# Reading mutations in a minibinder for a HutD family protein

The target is a HutD family protein from Xanthomonadales.

Target sequence: MRIRRLDSSHYRRMVWKNGGGITTEIARSPAAGDDFDWRISIAEIAQDGDFSIFPDVDRELMLLDGGGIELLIGSEENVILDTRYRKHAFPGEAPVSCRLLDGPTRDFNVMVRRGRCRAELLARTIVGPQLLFPAVATNWLIHVASGEAICKDRPDIAAAAAGDTLLIEFEQRAAQPLVLNGSGEWVMVRLVDSAAEAAALA

Starting binder: MSKKLELKIKEFIKVYAEYLGISVSLDEITVEQINDYEFIATIKGYPGLKLAALVYGPKEKDGFSIVAHLDPR

Predicted complex (target, then binder):
Amino acid sequence: MRIRRLDSSHYRRMVWKNGGGITTEIARSPAAGDDFDWRISIAEIAQDGDFSIFPDVDRELMLLDGGGIELLIGSEENVILDTRYRKHAFPGEAPVSCRLLDGPTRDFNVMVRRGRCRAELLARTIVGPQLLFPAVATNWLIHVASGEAICKDRPDIAAAAAGDTLLIEFEQRAAQPLVLNGSGEWVMVRLVDSAAEAAALA
Amino acid sequence: MSKKLELKIKEFIKVYAEYLGISVSLDEITVEQINDYEFIATIKGYPGLKLAALVYGPKEKDGFSIVAHLDPR
Repeated sequence: MRIRRLDSSHYRRMVWKNGGGITTEIARSPAAGDDFDWRISIAEIAQDGDFSIFPDVDRELMLLDGGGIELLIGSEENVILDTRYRKHAFPGEAPVSCRLLDGPTRDFNVMVRRGRCRAELLARTIVGPQLLFPAVATNWLIHVASGEAICKDRPDIAAAAAGDTLLIEFEQRAAQPLVLNGSGEWVMVRLVDSAAEAAALA
Repeated sequence: MSKKLELKIKEFIKVYAEYLGISVSLDEITVEQINDYEFIATIKGYPGLKLAALVYGPKEKDGFSIVAHLDPR
């Protein structure tokens, strides 16, 4: 099991060409190039505008901070995210524009290449130890929205503070669960490699 | 919830209980499904203790993930 602790020094920031926002890329796989199996980022959206188009990508957007955002998806779907951690999934090829309800927002963005990877996104309030059991073809990304996350019995991994991220890779089926201590609110992403899952379950 | 899934959840809850210092058998664990992915467990003799399991992925195949934790509710 490989664990990476990521902080702002690892993240890649990109100011939008129109000046309407900033994207902070937390992590992606593969780490370089234009083609990815999955990509995790936070968008800081400061004005209404259109989202970029991502063919063959499934997306899920979750409100982290701010007064809310309305997503206008295609011609017929309007979605309001006005409560922290409210989320909505949509295809990356759909035309999407957004309208800010009350000032800038920070929005957690999960993108997976359709057919190569699947993701499940959930925000959680953390009370007591969390036992994360290994699963086939599965990796975890834990973004600490508030509080901290601590890998028990891993003194080589410093505590992840608010804004930090743990990337947990089960390269081989481990026999023991990972114990995570800490507190606060964590945004958790389960990432499943589709080919590896099919091979392991066949 | 299928009996196969229920038994697997109890097995993981037992590991969590042992982490807390509680020795328990599977027949002493009761599991209730709250929604598609969230399950609450109670243990005979510990009425104030609620444990939870988050179950991600296809439950009818062995490719699902479990996160066990204290239930904050």

All structures and binding effects here are computed predictions, not measurements.

## V67M

Each mutant is compared with the best design so far, called the reference, initially the starting binder. Its Val67, on strand 4, rests against the target's Leu132 and Trp140. Would V67M tighten or loosen the grip?

Neither, the prediction says, so the reference stays. Met67 keeps Leu132 and trades Trp140 for target Met188, while the backbones of binder Gly57 and Gly63 lose their hydrogen bonds to target Glu120 and Arg190. This hydrophobic patch seems to accept a longer side chain without rewarding it.

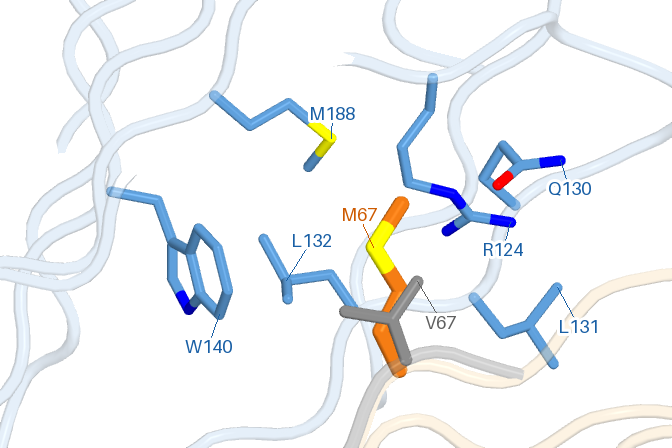
V67M, with the old side chain gray, the new one orange and target residues, including Leu132, Trp140 and Met188, blue. Here and below, any dashes link polar atoms that lie close in one sampled model; the discussion ignores those that don't recur across predictions.

## Y16S/L70V

Binder Tyr16, on helix 1, lies against target Pro129 and Leu131 and hydrogen-bonds to the Pro129 backbone. Binder Leu70, on strand 4, grazes the target's Val127–Pro129 loop. Does binding go down after Y16S/L70V?

No, predicted binding stays level, and neither mutation is kept. Ser16 loses the hydrogen bond and only brushes target Leu131 and Phe133, while Val70 remains peripheral. The contacts do not explain why losing the ring costs so little.

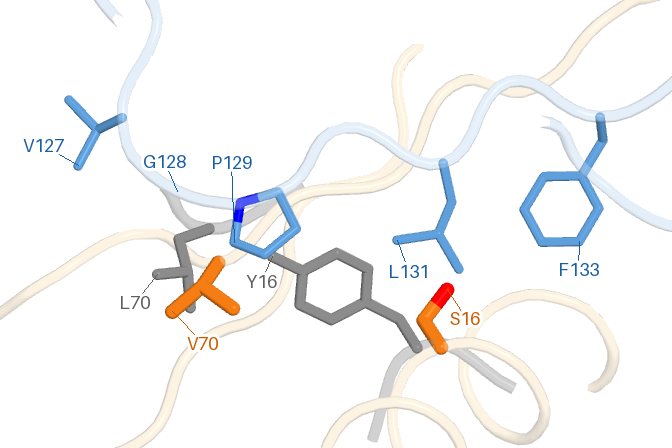
Y16S/L70V beside target Val127, Pro129, Leu131 and Phe133.

## F12A

Phe12, on the binder's helix 1, leans on target Phe133. Is there any binding penalty from F12A?

None; it is a large predicted bonus, and this mutant becomes the reference. Ala12 still touches Phe133, although binder Tyr56 loses contact with target Trp140 and binder Gly57 loses its hydrogen bond to target Glu120. Pairing aromatic rings can look attractive, but a methyl group probably fits this space with less crowding.

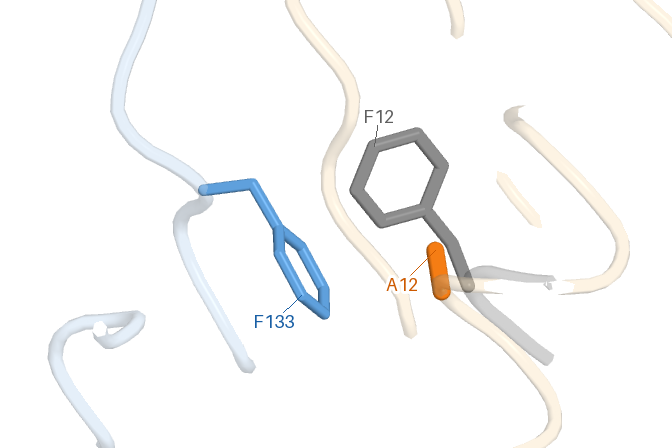
F12A next to target Phe133.

## F64W/V67I

The binder's loop residue Phe64 skims target Ala135 and Arg190, and its Val67 sits on target Leu132 and Trp140. How would F64W/V67I change the interaction?

It is predicted to strengthen it, and both mutations join the reference. Ile67 keeps the same partners, Trp64 only grazes Ala135, and binder Gly63 loses its backbone hydrogen bond to Arg190. Isoleucine's extra carbon may fill the hydrophobic patch better, but the mutations arrive together, so neither can take the credit.

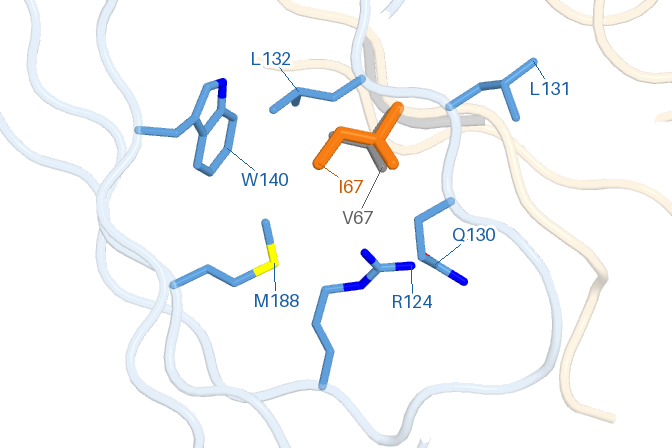
V67I among target residues including Leu132, Trp140 and Met188.

## Y56L

Tyr56, on the binder's strand 3, lies across target Glu120, Leu122 and Arg190. Is binding lost with Y56L?

No, it is preserved in the model, and the reference is unchanged. Leu56 keeps Glu120 and Arg190 and exchanges Leu122 for target Trp140, while binder Gly63 regains its hydrogen bond to Arg190. An aromatic ring appears dispensable here.

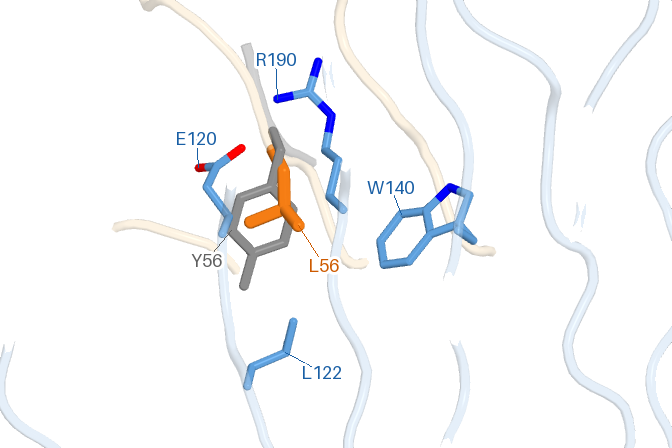
Y56L with target Glu120, Leu122, Trp140 and Arg190.

## A12M

Binder Ala12 meets target Phe133 with only a methyl group for a side chain. Does binding get worse or better with A12M?

Worse, by prediction, so alanine stays. Met12 touches the same Phe133 and finds no additional partner. Even a flexible side chain seems to bring more bulk than this spot comfortably holds.

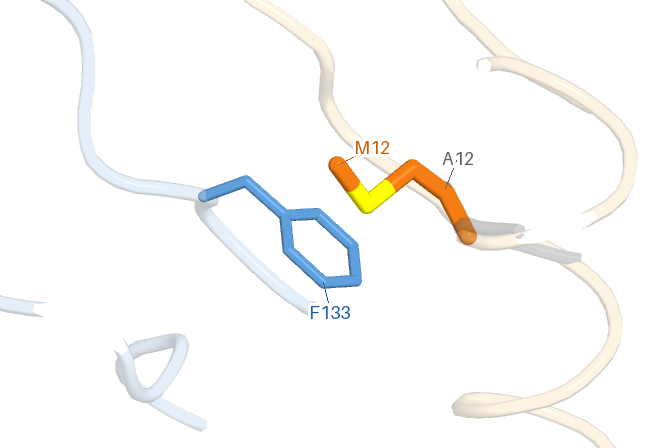
A12M beside target Phe133.

## L54Y/S65W

Binder Leu54, on strand 3, contacts target Leu122 and Arg124. Binder Ser65, on strand 4, rests against target Arg190 and hydrogen-bonds to it. Would L54Y/S65W tighten or loosen the grip?

It would greatly loosen the modelled grip, and the pair is dropped. Tyr54 retains only Arg124, while Trp65 leaves Arg190 for a mostly hydrophobic group that includes target Leu132, Trp140 and Met188. The whole binder shifts: its Lys8 and Glu11 replace Ala12 and Val15 against target Phe133, and its Tyr16 loses the hydrogen bond to target Pro129. The added bulk probably prevents the original fit, though this mutant cannot apportion the blame.

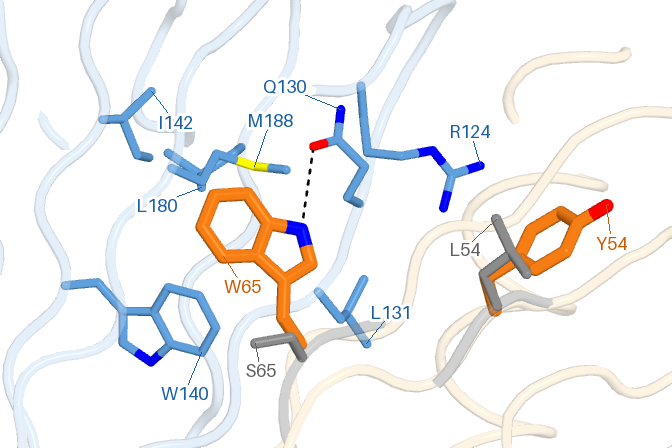
L54Y/S65W, with the old binder overlaid on the new pose, near target Arg124, Gln130, Trp140 and Met188.

## Y16F

The hydroxyl is all that separates tyrosine from phenylalanine. Binder Tyr16 hydrogen-bonds to the backbone of target Pro129 and contacts both that residue and Leu131. After Y16F, does binding go down?

No, it is expected to stay level, and the reference keeps tyrosine. Phe16 gives up the hydrogen bond but holds both packing partners, which suggests that the hydroxyl adds little in this reference.

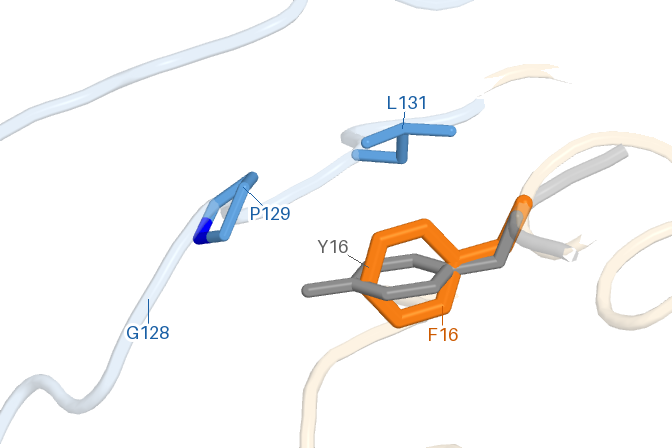
Y16F against target Gly128, Pro129 and Leu131.

## Y56R

Binder Tyr56 touches target Leu122 and the oppositely charged Glu120 and Arg190. Does Y56R carry a binding penalty?

None is predicted, and no bonus either, so the reference stands. Arg56 forms a salt bridge with Glu120 and stays against Arg190, but it leaves Leu122, and binder Ser65 loses its hydrogen bond to Arg190. These losses, or the nearby positive charge, may offset the new attraction.

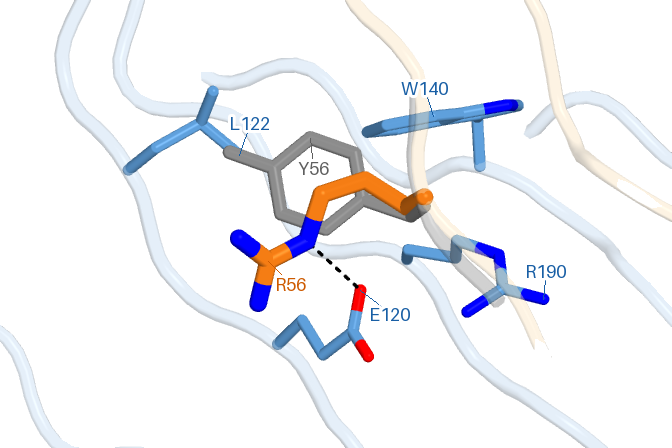
Y56R amid target Glu120, Leu122, Trp140 and Arg190.

## G57D

Gly57, in a binder loop, makes only glancing contact with target Arg190. How would G57D change the interaction?

It would weaken the predicted interaction, so glycine is retained. Asp57 forms no salt bridge with Arg190, nor any lasting target contact, although binder Tyr56 regains target Trp140. The contacts offer no clear cause; the loop may need a backbone shape that glycine adopts more easily.

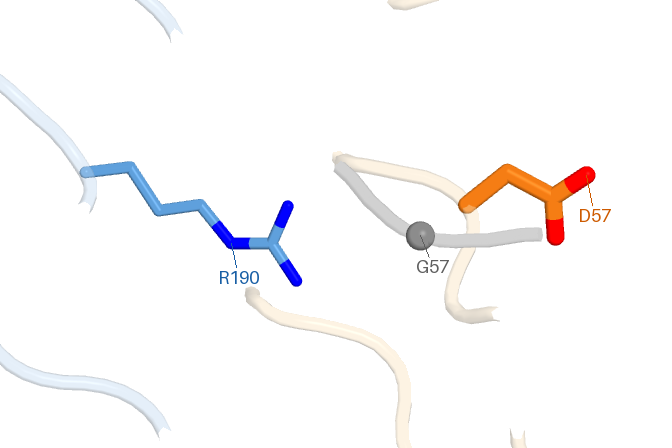
G57D shown with target Arg190.

## A12Y

Binder Ala12 faces the aromatic ring of target Phe133. Is binding lost with A12Y?

Yes, computed binding declines, and alanine remains. Tyr12 contacts Phe133, but binder Ile66 no longer packs against that residue. As with methionine, the likely trouble is a large side chain in a small space.

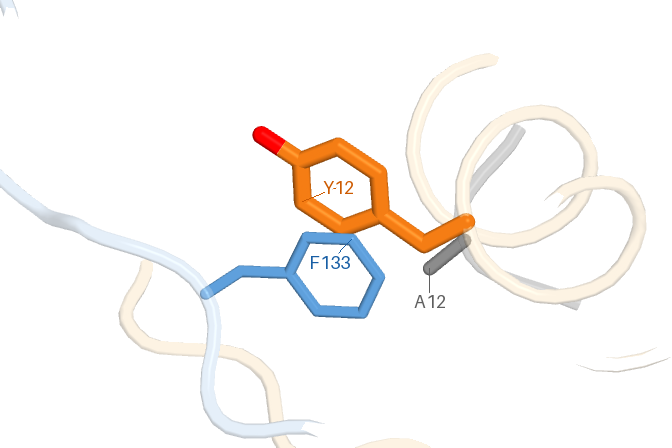
A12Y alongside target Phe133.

## E38D

Glu38, on the binder's strand 2, has no persistent contact with the target. Does binding get worse or better with E38D, which shortens the side chain and keeps its charge?

Better, the prediction says, and Asp38 enters the reference. It forms a salt bridge with target Arg124. Binder Tyr37 also settles on target Leu122, and binder Tyr56 gains contact with target Trp140 and a hydrogen bond to the target's Met188 backbone, while binder Ile66 stops packing against target Phe133. The shorter side chain plausibly places its charge better and helps seat the neighbouring residues.

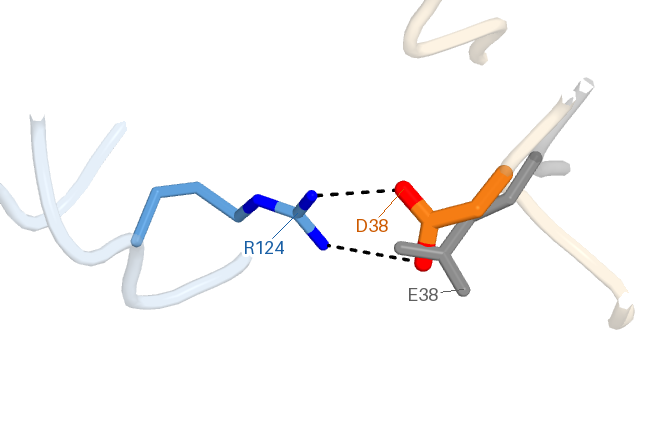
E38D with target Arg124.

## S65W

Binder Ser65 still lies against target Arg190 and hydrogen-bonds to it. Would S65W alone tighten or loosen the grip?

It would loosen the predicted grip sharply, so serine stays. Trp65 touches target Ala135, Thr138, Trp140 and Arg190, and hydrogen-bonds to Thr138 instead of Arg190. Binder Lys61 reaches target Leu201, but binder Tyr56 and Gly57 lose their hydrogen bonds to target Met188 and Glu120. Both mutants containing Trp65 fare badly despite its many neighbours, suggesting that this site suits a small polar residue.

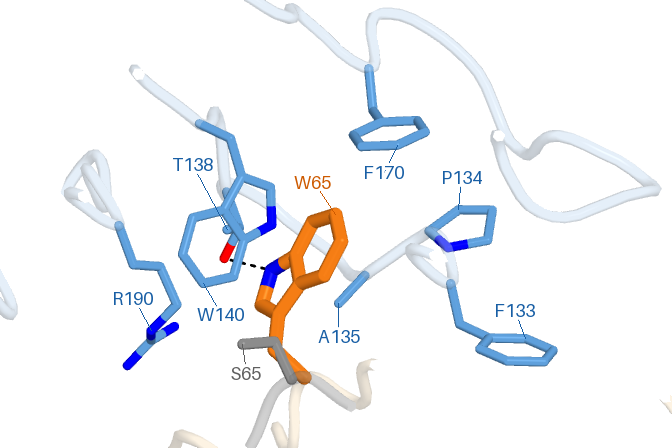
S65W among target residues including Ala135, Thr138, Trp140 and Arg190.

## Y16F with Asp38 present

In the current reference, binder Tyr16 still contacts target Pro129 and Leu131 and hydrogen-bonds to the Pro129 backbone. Does binding go down after Y16F?

Yes, modelled binding goes down, and tyrosine is kept. Phe16 now loses Pro129 altogether and holds only Leu131, while binder Ile67 picks up target Gln130. The same mutation was neutral before E38D, so the hydroxyl may matter for holding the ring in place only in this setting.

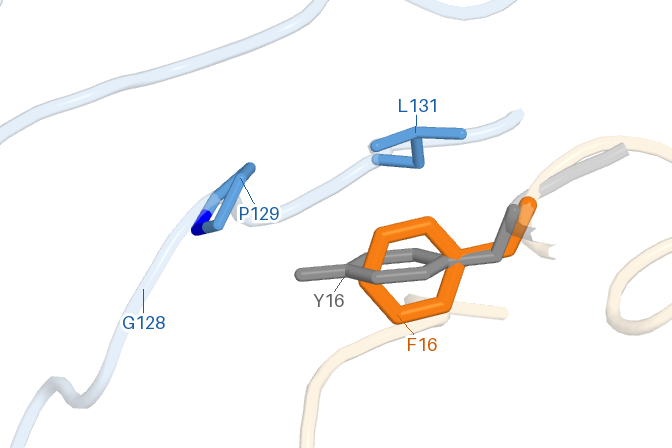
Y16F near target Gly128, Pro129 and Leu131.

## Y16I

Binder Tyr16 spans target Pro129 and Leu131. Is there a binding penalty from Y16I, with its shorter, branched side chain?

Yes, a large predicted penalty, so the reference holds. Ile16 touches only Leu131 and lacks the hydrogen bond, while binder Ser65 and Ile67 gain target Trp140 and Gln130, respectively. Isoleucine probably cannot reach Pro129. Since serine was tolerated alongside L70V in the starting binder, the need for that reach seems to depend on the rest of the design.

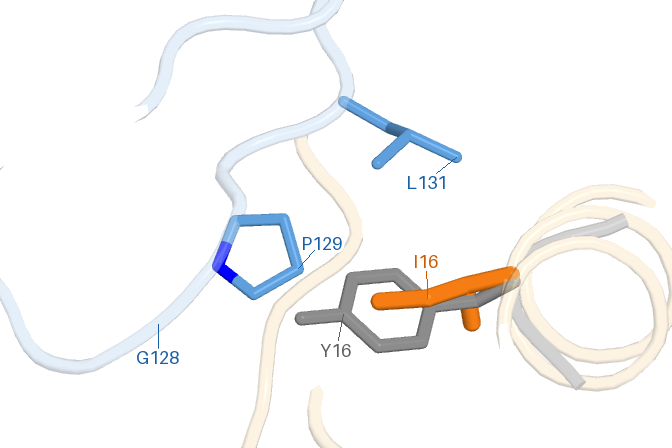
Y16I beside target Gly128, Pro129 and Leu131.

## L70Q

Binder Leu70 lightly brushes target Val127, Gly128 and Pro129. How would L70Q change the interaction?

It likely would not change the predicted interaction, and leucine stays. Gln70 skims the same residues. With so little contact, it probably matters little whether the side chain is polar or hydrophobic.

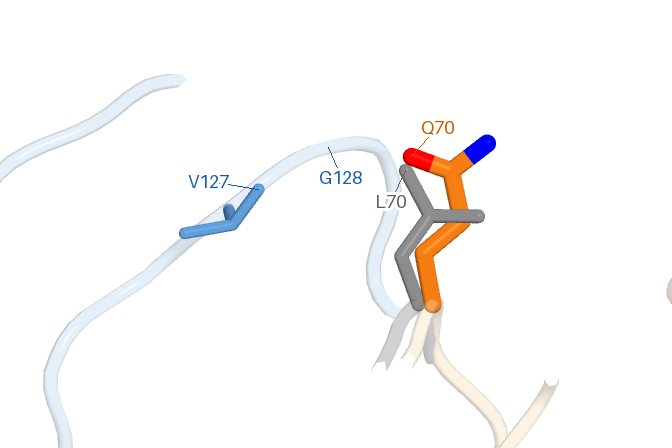
L70Q by target Val127 and Gly128.

## A12F

Binder Ala12 still rests on target Phe133. Is binding lost with A12F, which restores the starting residue?

Yes, predicted binding declines steeply, and alanine is retained. Phe12 touches Phe133 and binder Ser65 gains target Trp140, so the contacts alone do not explain the drop. Crowding is the likeliest reading, as methionine, tyrosine and phenylalanine all trail alanine.

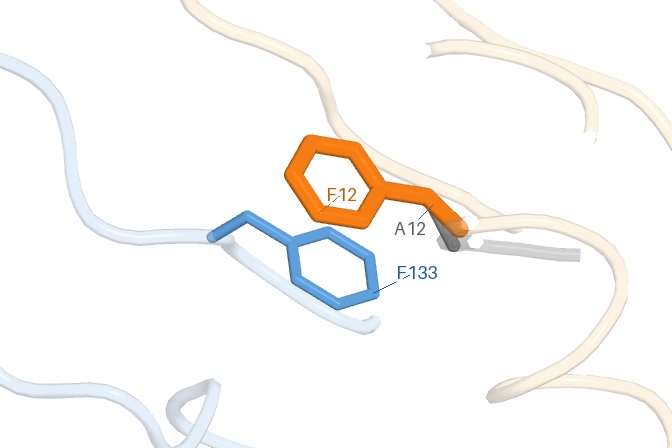
A12F facing target Phe133.

## F12A/E38D/F64W/V67I and what the target wants

The best design overall carries F12A/E38D/F64W/V67I. It is predicted to bind far better than the start, and its interface is modelled with confidence.

Final binder: MSKKLELKIKEAIKVYAEYLGISVSLDEITVEQINDYDFIATIKGYPGLKLAALVYGPKEKDGWSIIAHLDPR

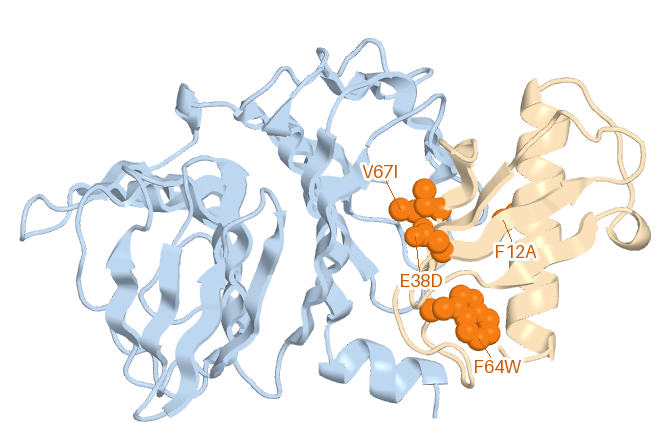
The final complex, with the target pale blue, the binder pale orange and side chains that differ from the start as orange spheres.

The predictions favor a binder whose strand 4 pairs with the target, through backbone hydrogen bonds from Ile66 and Ala68 to target Phe133 and Leu131. Along that strand, they favor a hydrophobic residue at position 67, over target Leu132 and Trp140, and a small polar one at 65, beside target Arg190. On helix 1, they favor alanine at 12, against target Phe133, and, in the final design, tyrosine at 16 to reach target Pro129. Aspartate at binder position 38 supplies a charge partner for target Arg124.

Binder positions 56 and 70 tolerate the replacements tried, although 56 was varied only before it gained its hydrogen bond. The changes to avoid, by these predictions, are bulk at 12, tryptophan at 65, aspartate in place of Gly57, and the loss of Tyr16 once Asp38 is present.